The target is an archaeal winged helix-turn-helix transcriptional regulator, or possibly one domain of it. The site spans helices, strands and loops, and mixes nonpolar patches with charged side chains. The binder is a nanobody (VHH). Every structure and outcome here is computed, and none has been measured.

Target sequence: MSSFSGLPKFVTSSEVRRKLLGHLAKEAMTPTELASIEKKHISHVSRALAELKAQGLVEPVFAQSREKYYRATHHGLSLYQSVLNSPK

Starting nanobody: QVQLQESGGGLVQAGGSLRLSCAASGSTSSIYSYGWYRQAPGKEREFVAGINILGNTNYADSVKGRFTISRDNDTVYLQMNSLKPEDTAVYYCAANLTLRIRPLRNLTYWGQGTQVTVSS

Here is the predicted structure of the unmutated complex.
């Protein structure tokens, strides 16, 4: 199965998932920063991050920092570019 | 952990060329972008050129048309042509854990630097 169609709808069907993936495709951010930018409660952001992580679209960044940053994975970057370039 | 080692610096006459290399080692699969920075005596470190894993590049205005950044896996190059005395500086390689080419303190690793000296 070279391109499973469920993942694009998984992203586009949730404004929160789509927007979080978009932010994380551009820059690594903490859940607190994402909640502030999207004006959402941190519990909503944490849930969406867990959903995206479970699908391999985002991951924690293990840097020399106590803050837990997230970023889009290579798969998440590829998927987000696909969604942007083919918005139908 | 990521380690960066720059090489290729040296003394060159104005108008000449140098090619800098930056070899990354360690957890290199976690690197999403690279940058070259420089610092002349008495000045702040400034951005020169950057490249991310998507192939997007960015250059400081002062080097556009003269410098070219390129990447081959875990090695990044800076081809410097038409060098000027004002290009004299220590050049640093940086590796970022984000696509943003500009450094973020906690997400950026730095090399030790290589001296470039351009004589008039």
């Amino acid at each position: 199965m070279s391109s499973f169609s469920g993942l694009p709808k998984f992203v586009t069907s949730s404004e929160v998932r789509r927007k979080l993936l978009g932010h994380l495709a551009k820059e690594a951010m903490t859940p607190t920063e994402l909640a502030s930018i999207e004006k959402k409660h941190i519990s909503h952001v944490s849930r969406a991050l867990a959903e995206l992580k479970a699908q391999g679209l985002v991951e924690p960044v293990f840097a020399q920092s106590r803050e837990k940053y997230y970023r889009a994975t290579h798969h998440g970057l590829s998927l987000y570019q696909s969604v942007l370039n083919s918005p139908k | 952990q990521v380690q960066l080692q720059e090489s290729g610096g040296g003394l060159v006459q104005a108008g000449g060329s140098l090619r800098l290399s930056c070899a990354a080692s360690g957890s290199t699969s976690s690197i999403y972008s690279y940058g070259w920075y420089r610092q002349a005596p008495g000045k702040e470190r400034e951005f020169v050129a950057g490249i991310n894993i998507l192939g997007n590049t960015n250059y400081a205005d002062s080097v556009k048309g003269r410098f070219t950044i390129s990447r081959d896996n875990d090695t990044v190059y800076l081809q410097m042509n038409s060098l000027k005395p004002e290009d004299t500086a220590v050049y640093y390689c940086a590796a970022n854990l984000t696509l943003r080419i500009r450094p973020l303190r906690n997400l950026t690793y730095w090399g030790q630097g290589t001296q470039v000296t351009v004589s008039s």

Residues are numbered sequentially along each chain, not by an antibody scheme. In the starting model, the binder's Y32 in CDR1 lies against target R71, H74 and L77, and I53 in CDR2 meets H74. From CDR3, L97 and L107 rest on target V61, L99 touches L77, and R100 forms a salt bridge with E27. Each trial is compared with the working design, the best one so far, which is initially this nanobody.

## Trial 1: positions 99 and 106

What does L99W+N106L do in CDR3?

Prediction: The pair is expected to hurt binding. Binder L99 sits against target L77 and N106 against S65, but the variant cannot be placed with confidence. Tryptophan may be too bulky for the leucine's spot, although either substitution could be responsible. Neither is kept.

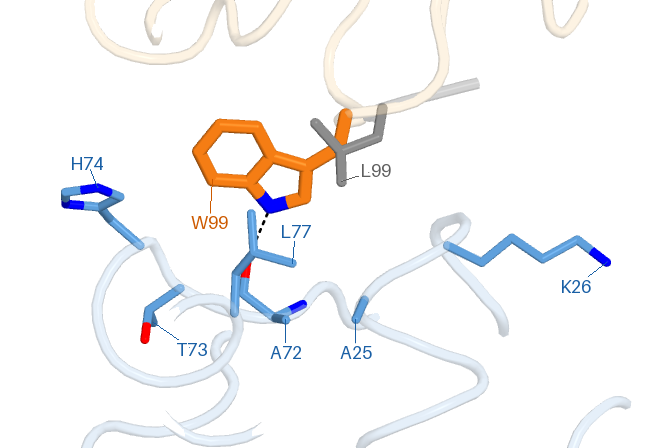
L99W near target A25, K26, H74 and L77, with the old side chain gray, the new one orange and target residues blue. Only one of the repeated predictions is pictured each time, with dashes for its possible hydrogen bonds; the description keeps to bonds found in a majority of the models.

## Trial 2: position 107

Can the CDR3 substitution L107I, a swap of isomers, make a difference?

Prediction: It is expected to hurt, so leucine stays. L107 nestles against target V61 and Y69, whereas the isoleucine version has no reliable docking. Isoleucine is just as nonpolar but branches nearer the backbone, which suggests that shape matters here.

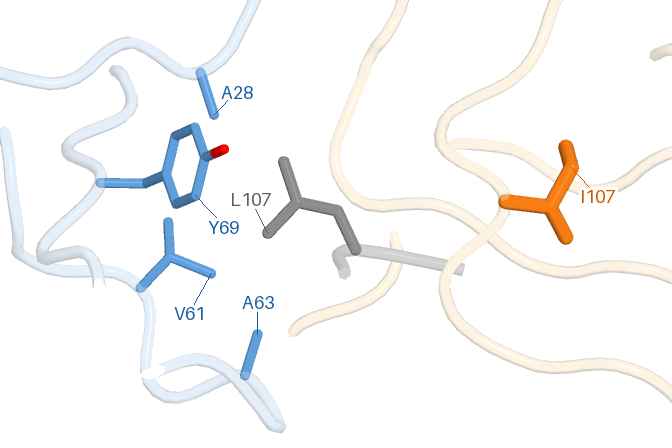
L107I laid onto the earlier design's pose, beside target V61, A63 and Y69.

## Trial 3: position 106

How does N106T fare?

Prediction: No real change is expected, and the working design stands. The asparagine's contact with target S65 gives way to a threonine that only grazes Q64, while binder R100 adds packing against E27. The S65 contact seems to contribute little.

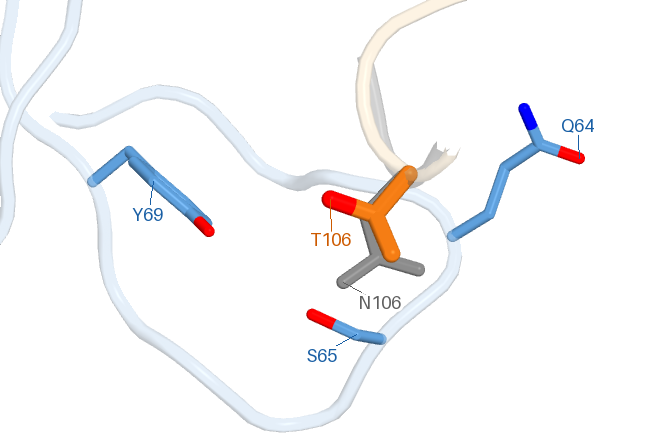
N106T with target Q64, S65 and Y69.

## Trial 4: position 107

What happens with L107E?

Prediction: This substitution is expected to hurt and is dropped. Leucine covers target V61 and Y69, and with glutamate the binding arrangement becomes uncertain. A carboxylate is costly to pull out of water, and this largely nonpolar patch probably offers little in return.

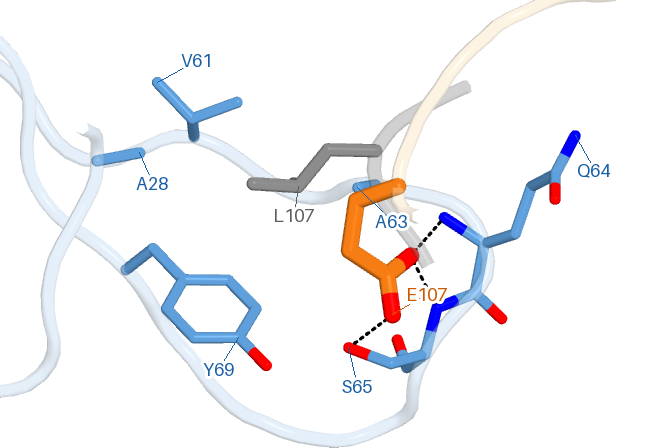
L107E near target V61, A63 and Y69.

## Trial 5: position 106

What does the aromatic ring of N106Y bring?

Prediction: Binding is expected to stay about the same, so asparagine remains. Tyrosine reaches target Q64 as well as S65, and binder Y32 gains packing on A72, but L107 comes away from Y69. With threonine and tyrosine both tolerated, position 106 looks permissive.

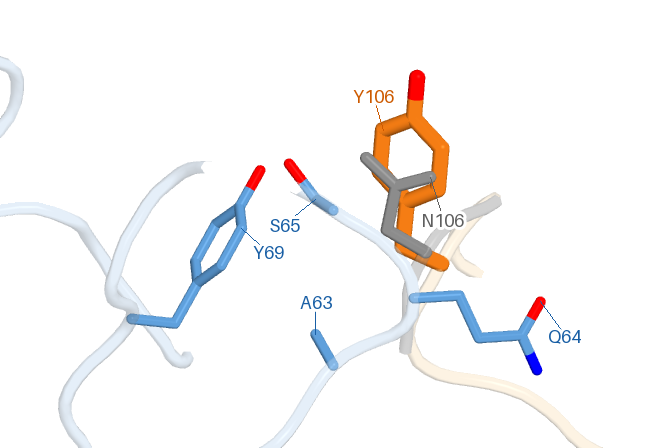
N106Y alongside target Q64, S65 and Y69.

## Trial 6: position 98

What follows from removing a CDR3 side chain with T98G?

Prediction: T98G is expected to help, and it enters the working design. Threonine only brushes target K26, E27 and A28, and glycine makes no consistent contact, but nearby binder R100 now packs against E27. The benefit may be indirect, since glycine allows backbone shapes that could seat the loop better.

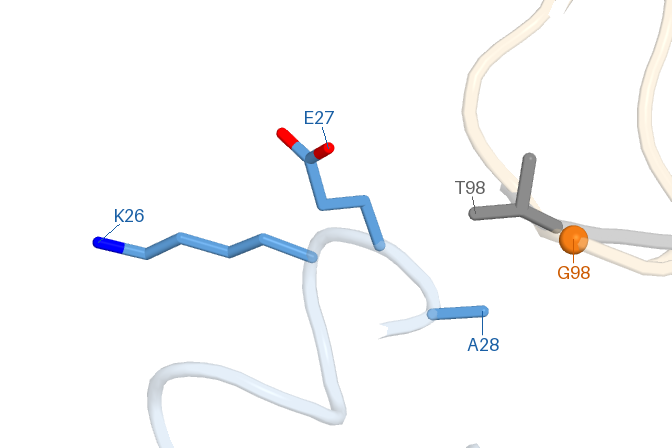
T98G beside target K26, E27 and A28.

## Trial 7: position 107

How does a positive charge, L107R, affect the design?

Prediction: It is expected to hurt badly. In the new working design L107 leans on target Y69, and the arginine variant finds no convincing position on the target. Both signs of charge have now fared poorly, consistent with a preference for a nonpolar side chain. Leucine is retained.

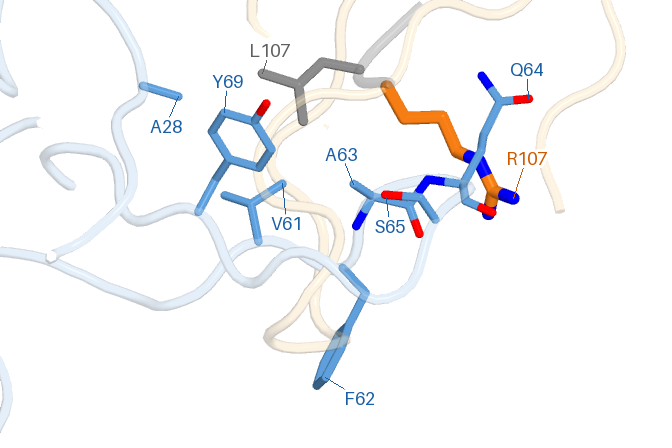
L107R laid onto the earlier design's pose, near target V61, A63 and Y69.

## Trial 8: positions 32 and 107

What comes of changing CDR1 and CDR3 together with Y32S+L107Y?

Prediction: The combination is expected to hurt a great deal and is set aside. Binder Y32 lies against target R71 and hydrogen-bonds to the backbone of A72, while L107 meets Y69. The variant yields no dependable complex. Serine is likely too short to replace the ring, and tyrosine may crowd position 107, but their effects cannot be separated.

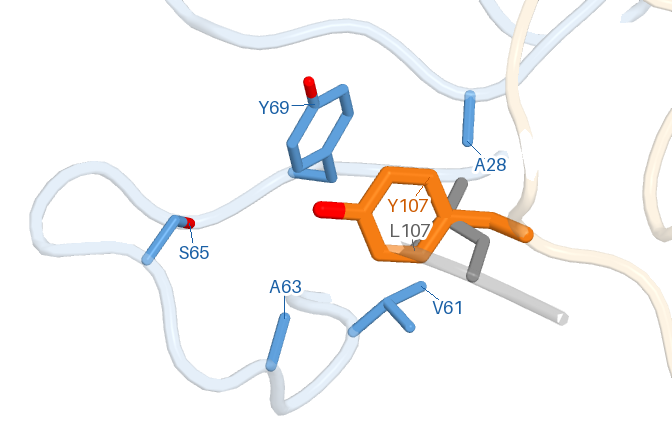
L107Y near target V61, A63 and Y69.

## Trial 9: positions 97 and 107

And L97T+L107K, both in CDR3?

Prediction: These are also expected to hurt severely. Binder L97 packs against target V61 and makes a backbone hydrogen bond to R71, and L107 rests on Y69. With both leucines replaced, no clear binding mode emerges. Lost nonpolar contact is a plausible cause, though neither substitution can be singled out. Both leucines stay.

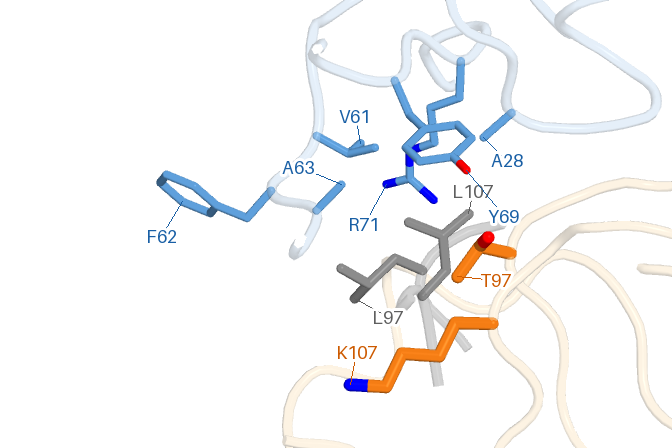
L97T+L107K near target V61, Y69 and R71.

## Trial 10: position 97

What does L97E do by itself?

Prediction: It is expected to hurt sharply and is not kept. Glutamate might seem a natural partner for target R71, but the existing bond to that residue is a backbone one, and the leucine side chain covers V61. The variant cannot be docked reliably, perhaps because a charge suits that valine poorly.

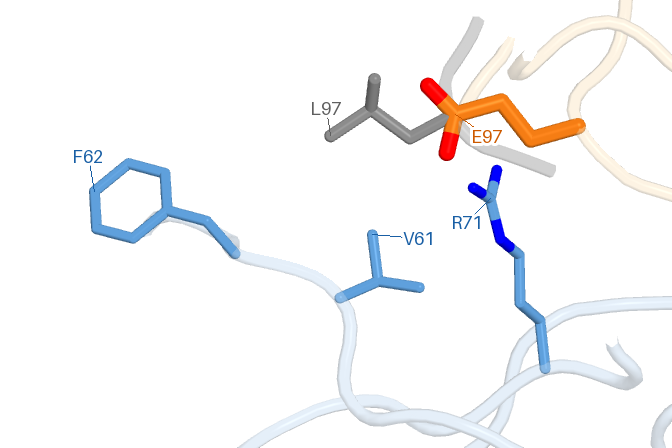
L97E with target V61, F62 and R71.

## Trial 11: positions 97 and 99

How does the design respond to the smaller side chains of L97T+L99A?

Prediction: The pair is expected to hurt heavily, leaving the working design as it is. The binder's leucines contact target V61 and L77 respectively, and without them the complex is poorly defined. Shortening both probably removes useful packing, though the share of each is unknown.

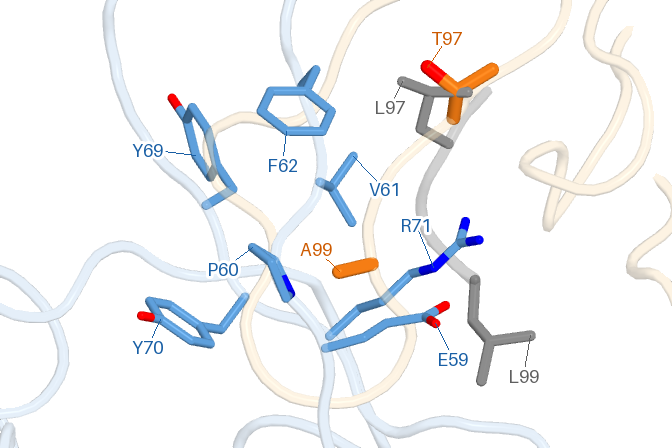
L97T+L99A laid onto the earlier design's pose, with target V61, Y69 and R71.

## Trial 12: positions 32 and 107

What is the effect of Y32F+L107M?

Prediction: Together they are expected to help greatly, and both join the working design. Binder position 32 gives up its hydrogen bond to the target's A72 backbone, but its packing spreads from R71 to include A72, H74 and L77. Without the hydroxyl, the ring may settle more snugly. Methionine at 107 keeps target Y69 and adds A63. This trial alone cannot divide the credit.

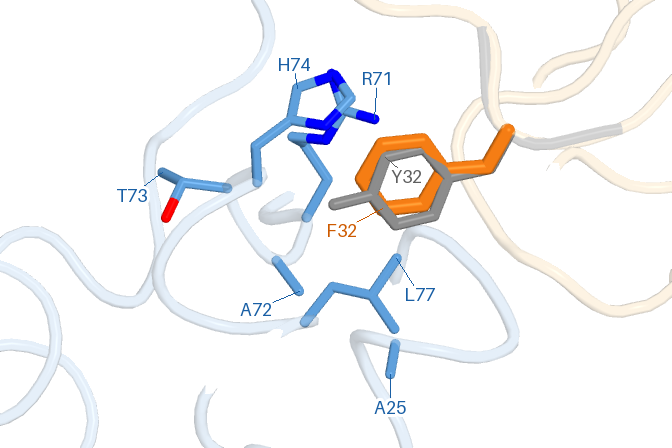
Y32F with the old binder laid onto the new pose, among target R71, A72, H74 and L77.

## Trial 13: position 104

Does L104R in CDR3 change anything?

Prediction: It is expected to make little difference and is not adopted. Arginine keeps the backbone hydrogen bond to target E27 and adds a salt bridge to it. Binder R105 also gains a salt bridge with E33 and a hydrogen bond to Y69, and L99 packs on A25, but M107 loses Y69. That loss may offset the gains, and exposed salt bridges often add little because water competes for the charges.

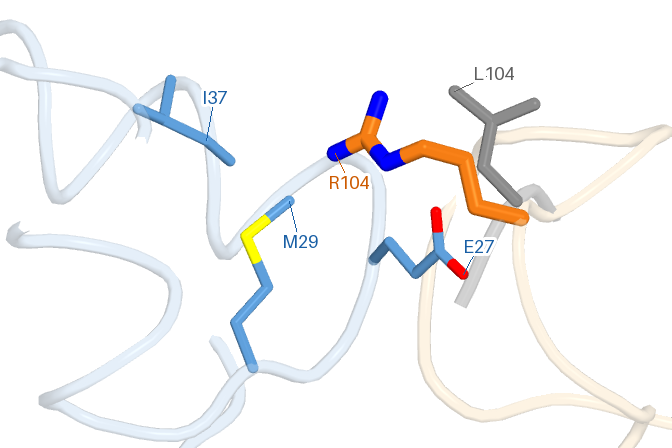
L104R near target E27, M29 and I37.

## Trial 14: position 98

What if the glycine is replaced through G98D?

Prediction: G98D is expected to hurt badly, so glycine stays. Here G98 just skims target A25, K26 and E27, and the aspartate variant has no trustworthy placement. The new side chain could distort the loop or bring its negative charge too near E27.

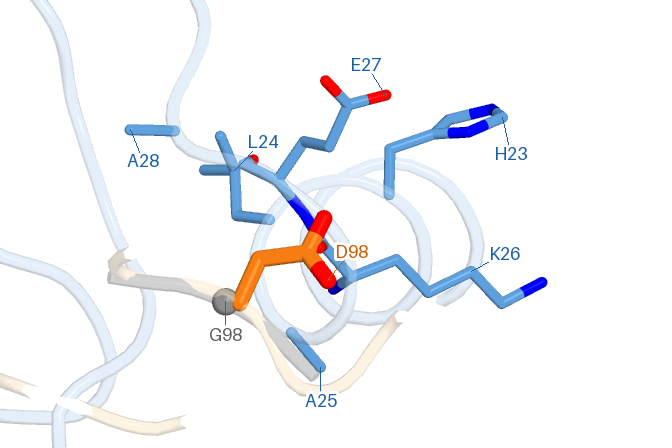
G98D laid onto the earlier design's pose, beside target A25, K26 and E27.

## Trial 15: position 53

How does I53S in CDR2 turn out?

Prediction: It is expected to hurt and is discarded. Isoleucine lightly touches target H74 and L77, while serine grazes only L77. Elsewhere, binder R105 gains a salt bridge to E33 and packs against Y69, which M107 no longer does. Even light nonpolar cover may be useful here, though the CDR3 shifts complicate that reading.

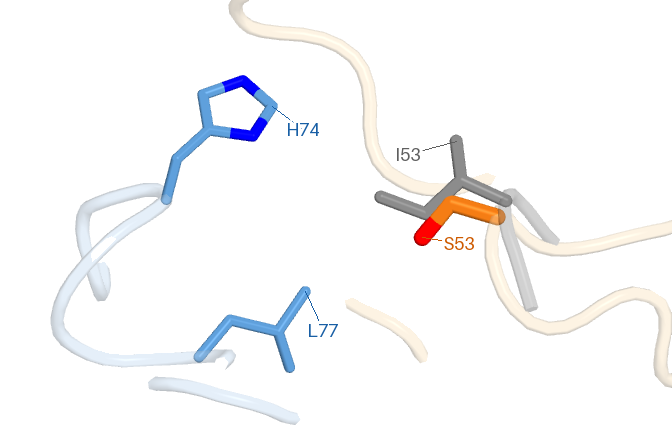
I53S with target H74 and L77.

## Trial 16: position 107

What does going back to leucine with M107L reveal?

Prediction: Essentially no change is expected, and methionine is carried on. Leucine keeps the contact with target Y69 and gives up A63 at no evident cost. This variant differs from the trial 6 design only by Y32F, so the phenylalanine appears to account for most of the gain in trial 12.

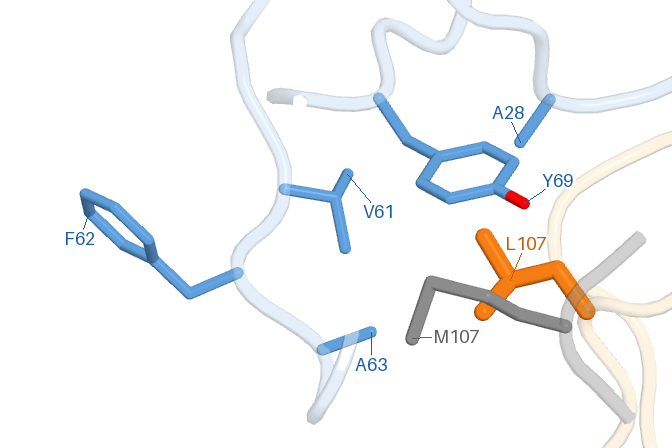
M107L near target V61, A63 and Y69.

## Trial 17: position 98

How does the small, neutral side chain of G98S fare?

Prediction: It is expected to hurt greatly, and glycine is kept. The faint contacts with target A25, K26 and E27 give way to an unresolved binding mode. Charge cannot explain this, nor can size alone, since the larger threonine was accommodated at the start. The present loop may depend on a backbone shape that favors glycine, but the contacts do not settle it.

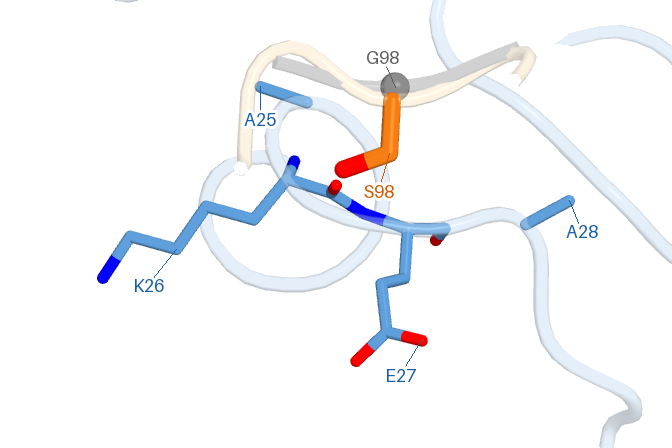
G98S laid onto the earlier design's pose, next to target A25, K26, E27 and A28.

## Trial 18: position 105

What does a glycine do further along CDR3, as R105G?

Prediction: R105G is expected to hurt severely, so arginine remains. The backbone hydrogen bond to target E27 survives, binder L99 gains packing on A25, and R100 is no longer close to the like charge of K26, although M107 loses Y69. These shifts hardly explain so large a drop. Glycine may loosen the loop, and it removes a positive charge near target E27 and E33.

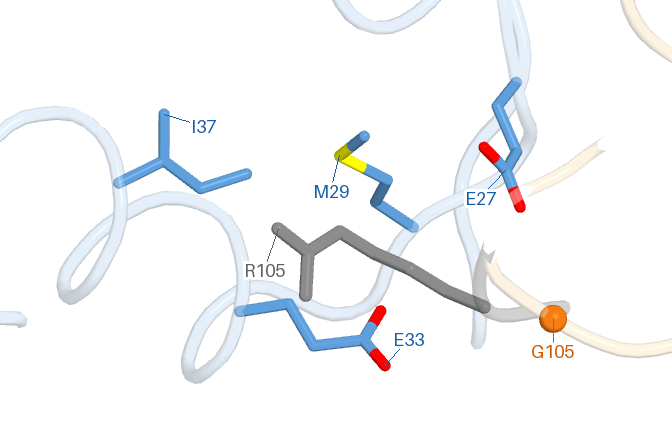
R105G near target E27, M29 and E33.

## Trial 19: position 99

What does the isomer swap L99I do?

Prediction: It is expected to help, and it becomes part of the working design. Both residues pack against target L77 and form backbone-to-backbone hydrogen bonds with A25 and K26, so the contacts do not explain the gain. Isoleucine's branching near the backbone may steady the conformation that makes those bonds.

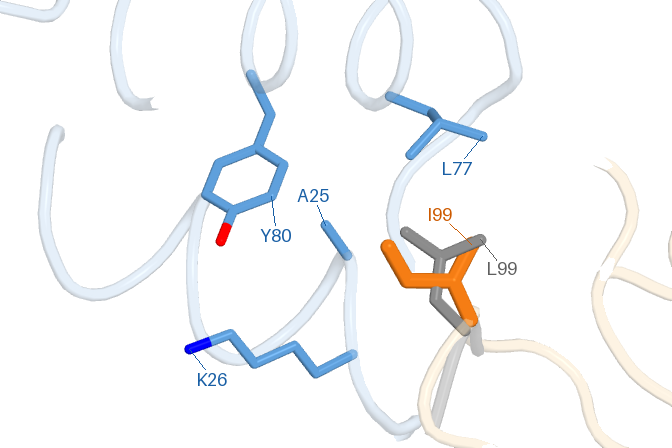
L99I among target A25, K26, L77 and Y80.

## The resulting design

The best design overall carries Y32F+T98G+L99I+L107M. It is predicted to bind far better than the starting nanobody, and its interface is modelled with confidence.

Final nanobody: QVQLQESGGGLVQAGGSLRLSCAASGSTSSIFSYGWYRQAPGKEREFVAGINILGNTNYADSVKGRFTISRDNDTVYLQMNSLKPEDTAVYYCAANLGIRIRPLRNMTYWGQGTQVTVSS

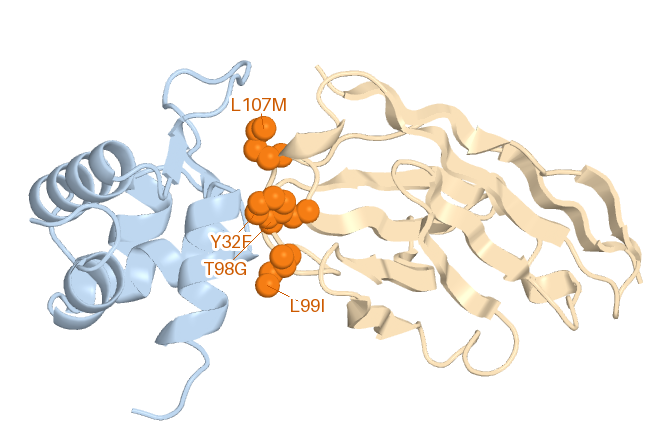
The whole final complex, with the target pale blue, the binder pale orange and the side chains that differ from the start as orange spheres.

## What this target wants

The predictions favor nonpolar side chains of the right shape over two patches. At target R71, H74 and L77, they prefer phenylalanine to tyrosine at binder position 32, with isoleucine at 53 and 99 against L77. At target V61 and Y69, they favor leucine at 97 and leucine or methionine at 107.

They also favor a CDR3 that lies along target A25, K26 and E27. In the final model, binder I99, R100, L104 and R105 make backbone hydrogen bonds there, and R100 forms a salt bridge with E27. Glycine is preferred at 98 and arginine over glycine at 105, while 104 and 106 tolerate the single substitutions tried.

The predictions argue against charge at binder positions 97 and 107, isoleucine at 107, serine at 53, and serine or aspartate at 98. An added salt bridge or hydrogen bond is no guarantee of progress on this surface: the substitution most clearly tied to a large predicted gain trades a hydrogen bond for broader packing.